The target is the type III secretion chaperone SycN from Hyphomicrobiales, or possibly one domain of it: MAFSDRASQTIGLFAGSLGLSATPAADGSFSFAFERSGLLTLTASEDGERCLASLAKRPVRLDERVERRVIELAGPDPSTRRFLSAGLDRGGSVVVAVSIDDDELDLPILEACLQQLISAQSAIG

The starting binder is a nanobody, numbered sequentially rather than by an antibody scheme: QVQLQESGGGLVQPGGSLRLSCAASGSIDVFYLMGWYRQDPGKGRELVALISKRGTTYYAGSVKGRFTISRDNAKNTVYLEMSSLKPEDTAVYYCNALEVSRGGSADEFWGQGTQVTVSS

The predicted pose of the binder on its target:
Amino acid sequence: MAFSDRASQTIGLFAGSLGLSATPAADGSFSFAFERSGLLTLTASEDGERCLASLAKRPVRLDERVERRVIELAGPDPSTRRFLSAGLDRGGSVVVAVSIDDDELDLPILEACLQQLISAQSAIG
Amino acid sequence: QVQLQESGGGLVQPGGSLRLSCAASGSIDVFYLMGWYRQDPGKGRELVALISKRGTTYYAGSVKGRFTISRDNAKNTVYLEMSSLKPEDTAVYYCNALEVSRGGSADEFWGQGTQVTVSS
């Protein structure tokens, strides 16, 4: 599970635009920690044809309202064809994610996805 | 806290043009991204266009080739020039900004919205 050379180069540019470095983990993923907005992780699909962009954030309070908003938020993004996934991880963090085709993966798309994931987390709380 | 104020919305005929403005109360140099979303009645918000601090742009497929986003750092303003408008472009348009700090926080700012109506 590794990114293509083109995708890795794009992720490097994205990291640079954030003032961060792009060092892959052992599994080939890239992670970027935001103090208040959560942990952004970019993961290649097994066939290398898609990038999963996910943002994990621990809610201030994990309660029924947060759980309801997570269920309600998941589904097709009305502004794009990208499907927004939403859920809770084992540690109680809210995770939101979108998938990006490798051939569409460029810096403006990654920036747009970051904005969309942050907006989704804000809507959940 | 920086505030964003949209203007330039209105009623226009199909095929017409409008220019939306988003004026910030402070320097827009701090924003990693600025851009525009729109929302139809009864639907979710749709990302329309983004512009980065360095001037790179993103457009939703539905508006590419018809809309142009630009920024003027001296006036602390972002513009959306809309041409060849269609009834499908009818929506409330919201200005949005994302600040990413060196400390790793990412904060959103939103305007109040401006109505665009495209009707014959």
């Amino acid at each position: 599970m590794a990114f293509s050379d083109r995708a890795s180069q794009t992720i490097g540019l994205f990291a640079g635009s954030l003032g961060l470095s792009a060092t892959p983990a052992a599994d080939g993923s890239f992670s970027f920690a935001f103090e208040r907005s959560g942990l952004l992780t970019l993961t290649a699909s097994e066939d290398g044809e898609r990038c999963l962009a996910s943002l994990a954030k621990r809610p201030v309070r994990l309660d029924e309202r947060v759980e309801r908003r997570v269920i309600e938020l998941a589904g097709p993004d009305p502004s794009t064809r990208r499907f927004l996934s939403a859920g809770l991880d084992r540690g109680g963090s809210v995770v939101v994610a979108v998938s990006i085709d490798d051939d569409e993966l460029d810096l403006p798309i990654l920036e747009a996805c970051l904005q969309q994931l942050i907006s989704a987390q804000s809507a959940i709380g | 806290q920086v505030q964003l104020q949209e203007s330039g919305g209105g009623l226009v005929q199909p095929g017409g043009s409008l220019r939306l403005s988003c004026a910030a109360s402070g320097s827009i140099d701090v924003f990693y991204l600025m851009g525009w979303y729109r929302q139809d009645p009864g639907k979710g918000r749709e990302l329309v266009a983004l512009i980065s601090k360095r001037g790179t742009t993103y457009y939703a497929g539905s508006v590419k080739g018809r809309f142009t986003i630009s920024r003027d750092n001296a006036k602390n303003t972002v513009y959306l020039e809309m041409s060849s408008l269609k009834p499908e472009d009818t929506a409330v348009y919201y200005c949005n900004a994302l600040e990413v700090s060196r400390g790793g926080s990412a904060d959103e700012f939103w305007g109040q919205g401006t109505q665009v109506t495209v009707s014959s």

The site on SycN includes helical stretches around Leu18 and from Pro108 to Ser122, plus a strand and loop from Ala33 to Ser37. The nanobody's binding loops CDR1 and CDR2 meet the helices, while CDR3 also reaches the strand and loop. All structures and outcomes here are a model's predictions, plausible but untested by experiment.

Each candidate makes two swaps in the template, the best nanobody so far, and is compared with it.

## Positions 52 and 57

What happens with threonine in place of Ser52 and methionine in place of Thr57?

Prediction: The pair is strongly deleterious. These CDR2 residues originally just graze target Glu111 and Pro108, respectively. The candidate cannot be placed reliably on SycN, which such light contacts do not explain.

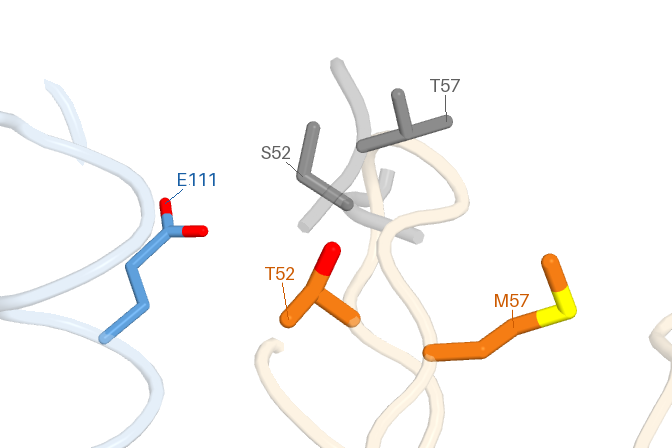
Thr52 and Met57 with target Glu111, showing old side chains in gray, new ones in orange and target residues in blue. In every panel, a dashed line is a polar contact in that particular model; the text goes by what most predictions agree on, which may be fewer bonds.

## Positions 33 and 104

How about tyrosine in place of Leu33 and serine in place of Gly104?

Prediction: A strongly deleterious effect is expected. In the template, CDR1's Leu33 rests against target Glu111, and CDR3's Gly104 hydrogen-bonds to target Glu35, backbone to backbone. No dependable complex emerges, perhaps because a larger side chain crowds one site.

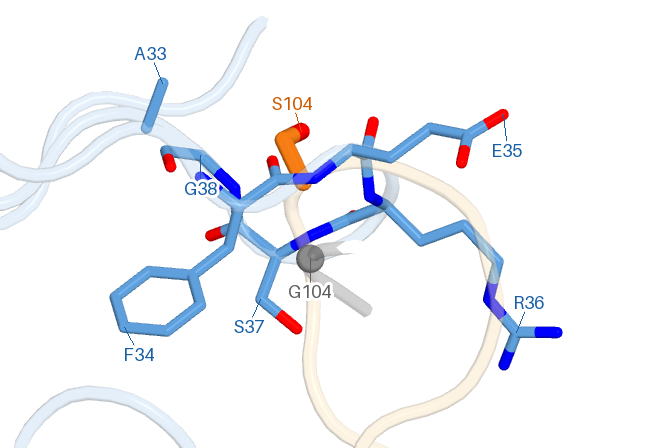
Ser104, overlaid on the template's pose, beside target Ala33 through Gly38.

## Positions 57 and 58

What follows from phenylalanine in place of Thr57 and arginine in place of Tyr58?

Prediction: This is deleterious. Thr57 hardly reaches SycN, but Tyr58 covers target Ile109 and Ala112. A charge may suit that nonpolar patch poorly, though the new pose is too uncertain to tell.

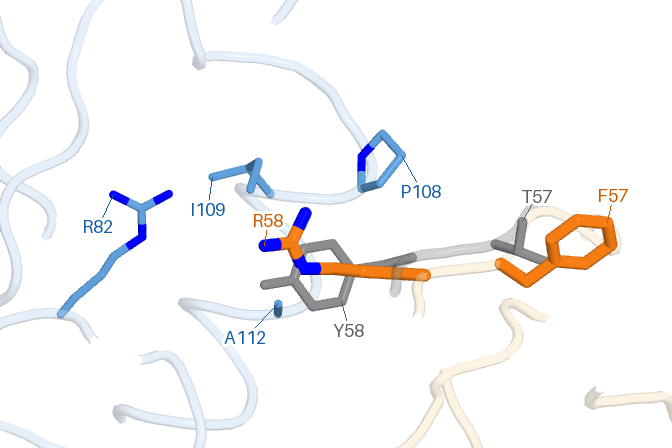
Arg58 and Phe57 with target Arg82, Pro108, Ile109 and Ala112.

## Positions 52 and 98

How does the nanobody fare with arginine in place of Ser52 and tryptophan in place of Leu98?

Prediction: The swaps are highly deleterious. Ser52 is peripheral, whereas CDR3's Leu98 nestles against target Leu114 and Ile118. Both replacements are much bulkier, which may be why no convincing pose appears.

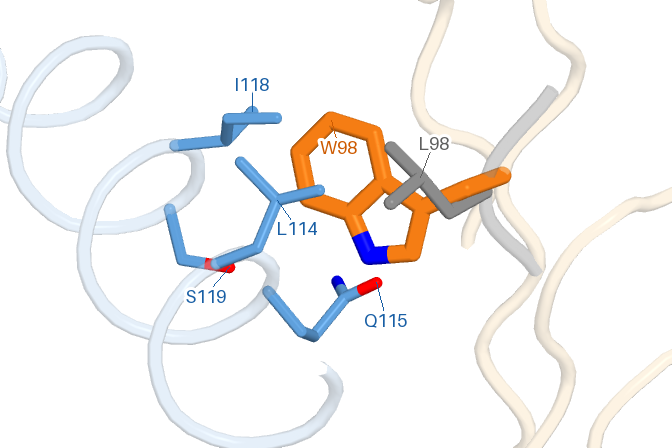
Trp98, overlaid on the template's pose, with target Leu114, Gln115, Ile118 and Ser119.

## Positions 32 and 33

What if CDR1 has phenylalanine in place of Tyr32 and isoleucine in place of Leu33?

Prediction: The effect is large and deleterious. Both original residues touch target Glu111, and Tyr32 also meets target Leu18 and hydrogen-bonds to target Ser17. Phenylalanine lacks the hydroxyl and isoleucine branches nearer the backbone. Either could matter, but there is no trustworthy pose to check.

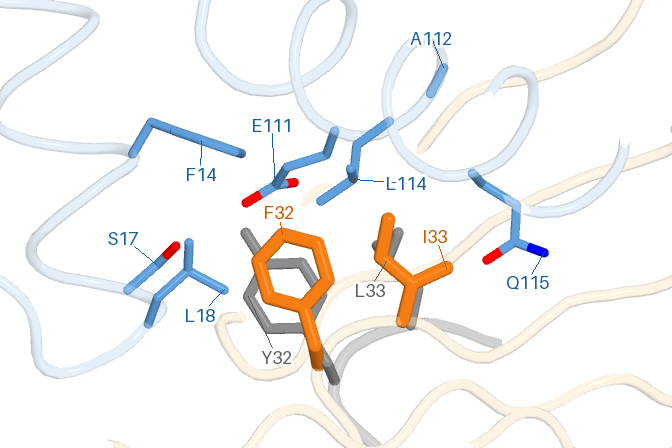
Phe32 and Ile33 among target residues including Ser17, Leu18 and Glu111.

## Positions 32 and 106

What about asparagine in place of Tyr32 and isoleucine in place of Ala106?

Prediction: This too is strongly deleterious. Ala106 normally sits against target Phe34, its backbone bonded to target Ser37. The candidate's placement is uncertain, but isoleucine may overfill that space, and asparagine cannot reproduce Tyr32's broad ring.

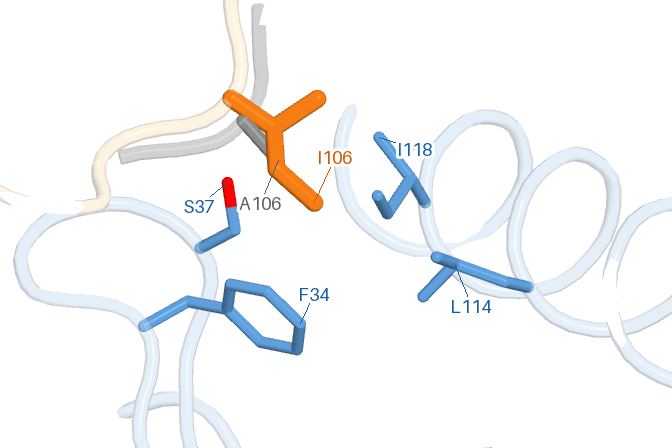
Ile106, overlaid on the template's pose, with target Phe34, Ser37, Leu114 and Ile118.

## Positions 58 and 108

What comes of methionine in place of Tyr58 and histidine in place of Glu108?

Prediction: The pair is neutral, so the template stays. The nanobody adopts a different pose, however, with Met58 against target Ile71 and Glu72. CDR3's Glu108 hydrogen-bonds to target Gln115, Ser119 and Ser122, while His108 finds no lasting partner. Given the move, this says little about tolerance at the original site.

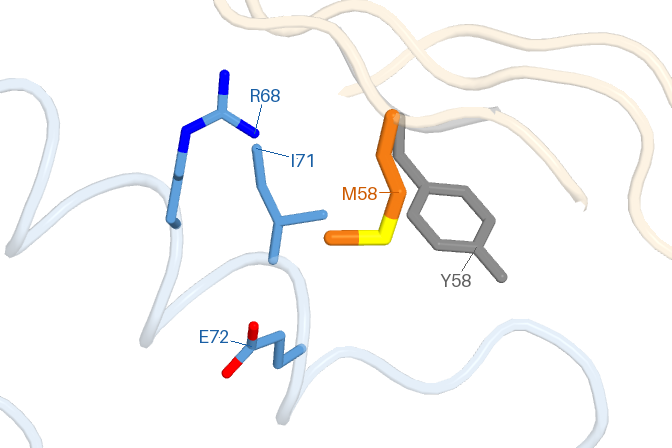
Met58 near target Arg68, Ile71 and Glu72, with the old binder overlaid on the new pose.

## Positions 56 and 105

What happens with serine in place of Thr56 and asparagine in place of Ser105?

Prediction: This is beneficial, and the candidate becomes the template. CDR2's position 56 remains marginal. Where Ser105 only brushes target Glu35 and Arg36, Asn105 lies against both and hydrogen-bonds to the arginine's backbone. The longer amide plausibly helps, although neither swap is tested alone.

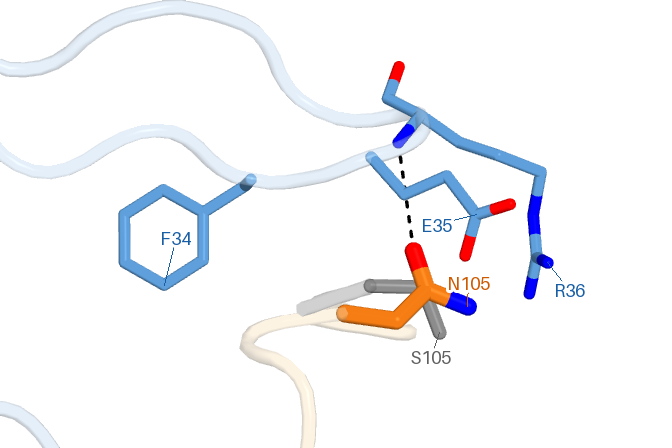
Asn105 beside target Phe34, Glu35 and Arg36.

## Positions 29 and 57

How about serine in place of Asp29 and isoleucine in place of Thr57?

Prediction: The pair is beneficial, and both swaps carry forward. Position 29 still has no stable contact, and position 57 still skims target Pro108. Elsewhere, binder Ser56 gains a hydrogen bond to target Glu111, while binder Tyr37 loses its bond to target Ser119. These contacts do not clearly explain the gain.

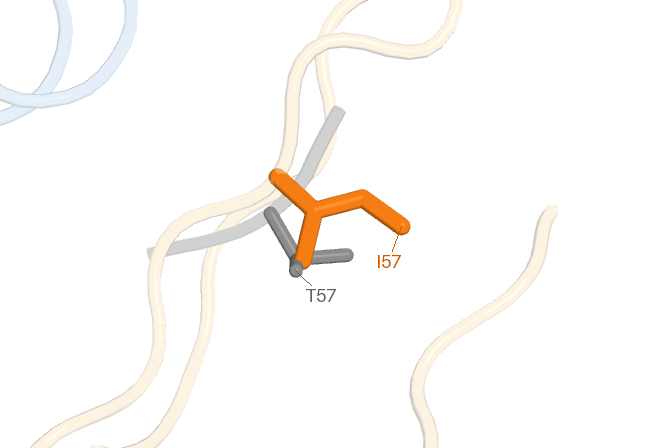
Isoleucine in place of Thr57, with no target residue near enough to draw.

## Positions 96 and 106

What if CDR3 has leucine in place of Asn96 and threonine in place of Ala106?

Prediction: A strongly deleterious result is expected. Leucine's side chain cannot make Asn96's hydrogen bond to target Gln115, and branched threonine may crowd alanine's spot against target Phe34 and Ile118. The model finds no reliable arrangement.

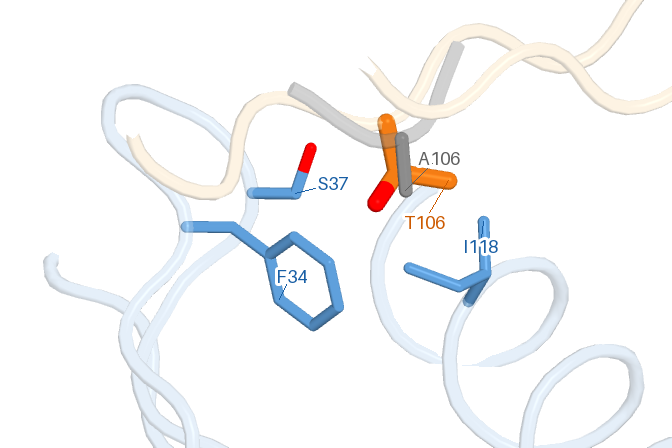
Thr106, overlaid on the template's pose, with target Phe34, Ser37 and Ile118.

## Positions 33 and 105

What follows from phenylalanine in place of Leu33 and glutamine in place of Asn105?

Prediction: Together they are highly deleterious. Phe33 keeps the contact with target Glu111, but Gln105 loses the packing and hydrogen bond at target Arg36. Binder Leu98 also loses its packing against target Leu114. Glutamine may be too long, or the new ring may disturb its neighbors.

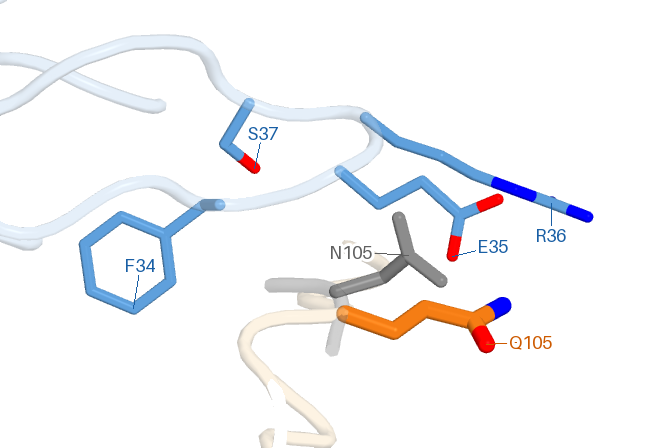
Gln105 beside target Phe34 through Ser37.

## Positions 54 and 103

What comes of asparagine in place of Arg54 and serine in place of Gly103?

Prediction: The outcome is neutral, and neither swap is kept. CDR2's position 54 grazes target Ser17 either way. Ser103 adds a faint touch on target Glu35, but binder Gly104 loses its backbone bond there, and binder Ala106 eases off target Ile118.

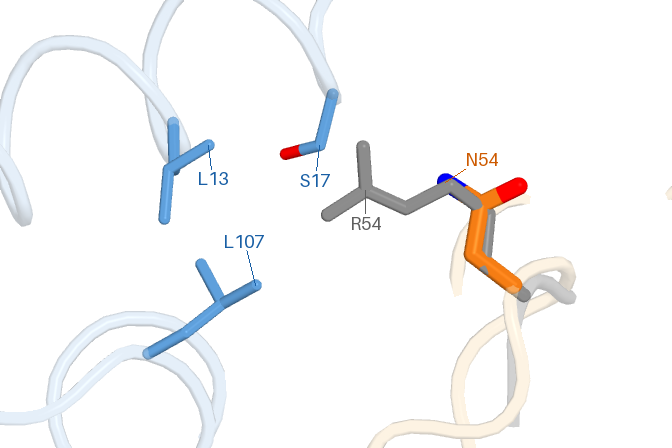
Asn54 with target Leu13, Ser17 and Leu107.

## Positions 54 and 104

And asparagine in place of Arg54 with methionine in place of Gly104?

Prediction: This is also neutral, leaving the template unchanged. Met104 keeps the backbone bond and adds nonpolar contact with target Leu18, Leu20, Phe32, Ala33 and Phe34. Asn54 might offset a gain, though its light touch on target Ser17 shows no obvious cost.

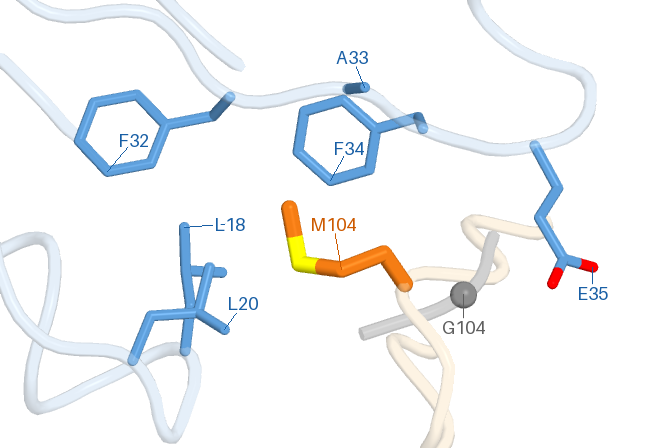
Met104 with target Leu18, Leu20 and Phe32 through Glu35.

## Positions 103 and 105

How does the nanobody fare with leucine in place of Gly103 and glycine in place of Asn105?

Prediction: The combination is strongly deleterious. Leu103, like the glycine it replaces, finds no steady partner, while Gly105 gives up the packing and hydrogen bond at target Arg36. Removing that side chain may loosen the loop, and a new bond from binder Tyr32 to target Glu111 apparently cannot compensate.

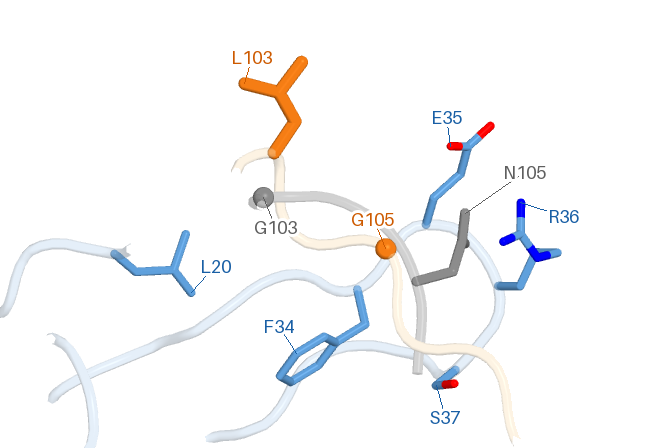
Gly105 and Leu103 with target Leu20 and Phe34 through Ser37.

## Positions 103 and 104

What about serine in place of Gly103 and methionine in place of Gly104?

Prediction: The pairing is beneficial and gives a new template. Ser103 brushes target Glu35, while Met104 keeps its backbone bond there and settles against target Leu18, Leu20 and Phe34. Binder Asn105 now bonds to target Arg36's side chain instead of its backbone. Covering the hydrophobic patch probably helps, but each swap is neutral alongside Asn54, so neither earns sole credit.

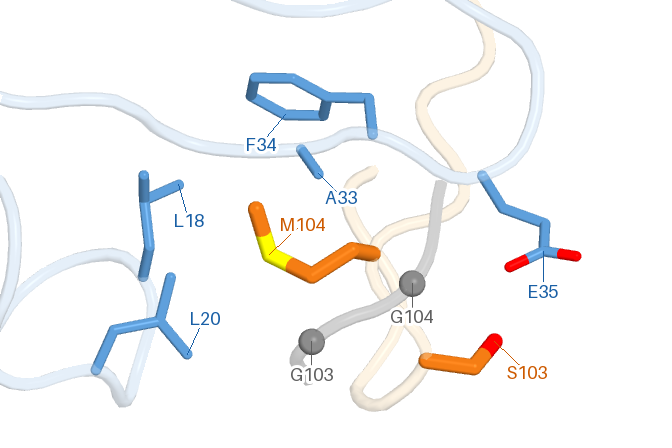
Met104 and Ser103 with target Leu18, Leu20 and Ala33 through Glu35.

## Positions 54 and 99

What happens with asparagine in place of Arg54 and leucine in place of Glu99?

Prediction: The effect is deleterious. Position 54 stays at the fringe near target Ser17, and CDR3's position 99 has no persistent contact before or after. Binder Met104 slips from target Leu18 while packing increases around target Ala112 and Gln115, leaving the cause unclear.

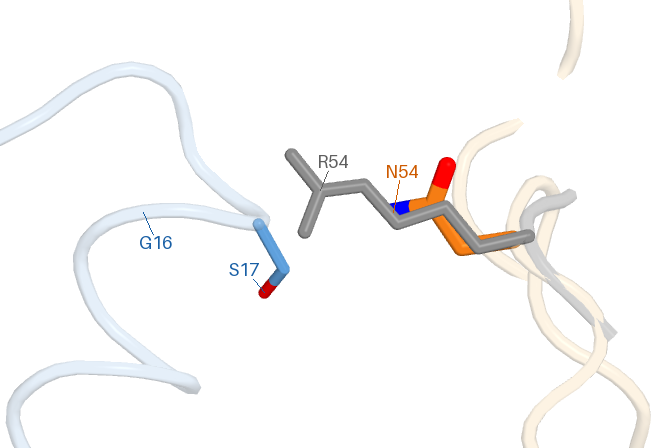
Asn54 beside target Gly16 and Ser17.

## Positions 104 and 108

What if CDR3 has arginine in place of Met104 and asparagine in place of Glu108?

Prediction: These swaps are deleterious. Asn108 preserves the hydrogen bonds to target Gln115 and Ser119. Arg104 retains its backbone bond and contact with target Leu20 but loses target Leu18 and Phe34, suggesting that a charged side chain suits this greasy patch less well.

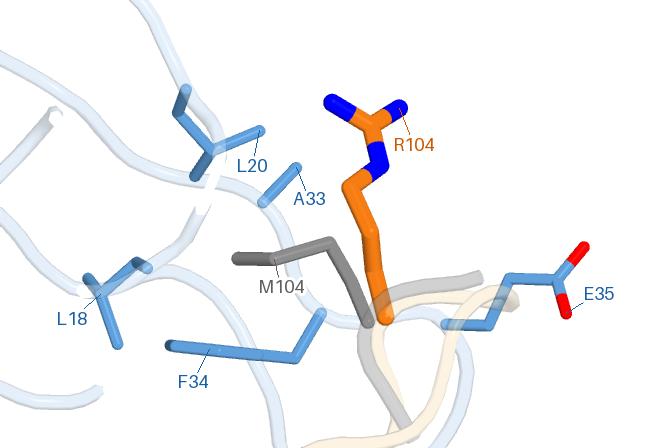
Arg104 with target Leu18, Leu20 and Ala33 through Glu35.

## What SycN wants from a binder

The best design carries Ser29, Ser56, Ile57, Ser103, Met104 and Asn105, and is predicted to be far better than the start, with a confidently modelled interface.

Its sequence is: QVQLQESGGGLVQPGGSLRLSCAASGSISVFYLMGWYRQDPGKGRELVALISKRGSIYYAGSVKGRFTISRDNAKNTVYLEMSSLKPEDTAVYYCNALEVSRSMNADEFWGQGTQVTVSS

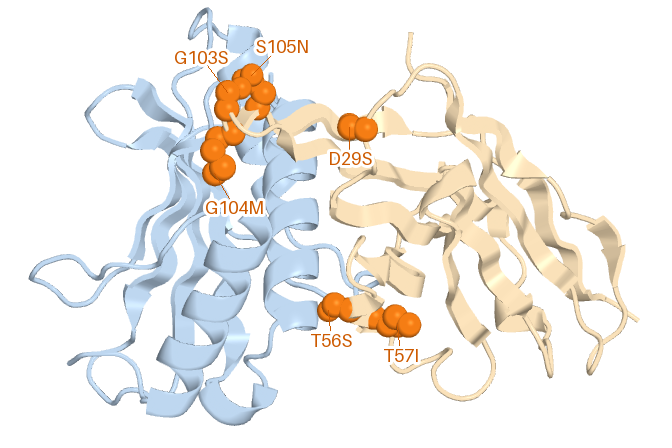
The final complex, with SycN pale blue, the nanobody pale orange and changed side chains as orange spheres.

The predictions favor a CDR3 that pairs its backbone with target Glu35 and offers flexible, nonpolar Met104, alongside Ser103, to target Leu18, Leu20 and Phe34. The short amide of Asn105 and a salt bridge from Asp107 engage target Arg36, while small Ala106 fits against target Phe34.

Along the helices, the favored binder keeps aromatic Tyr32 and Tyr58, leucines at 33, 50 and 98, and hydrogen-bonding side chains at 56, 96 and 108. Framework Glu46 adds a salt bridge to target Arg81.

Because swaps come in pairs, individual blame is tentative. Still, the predictions argue against replacing binder Tyr32, Asn96 or Asn105, adding bulk at 33, 52, 98 or 106, and putting arginine at 58 or 104.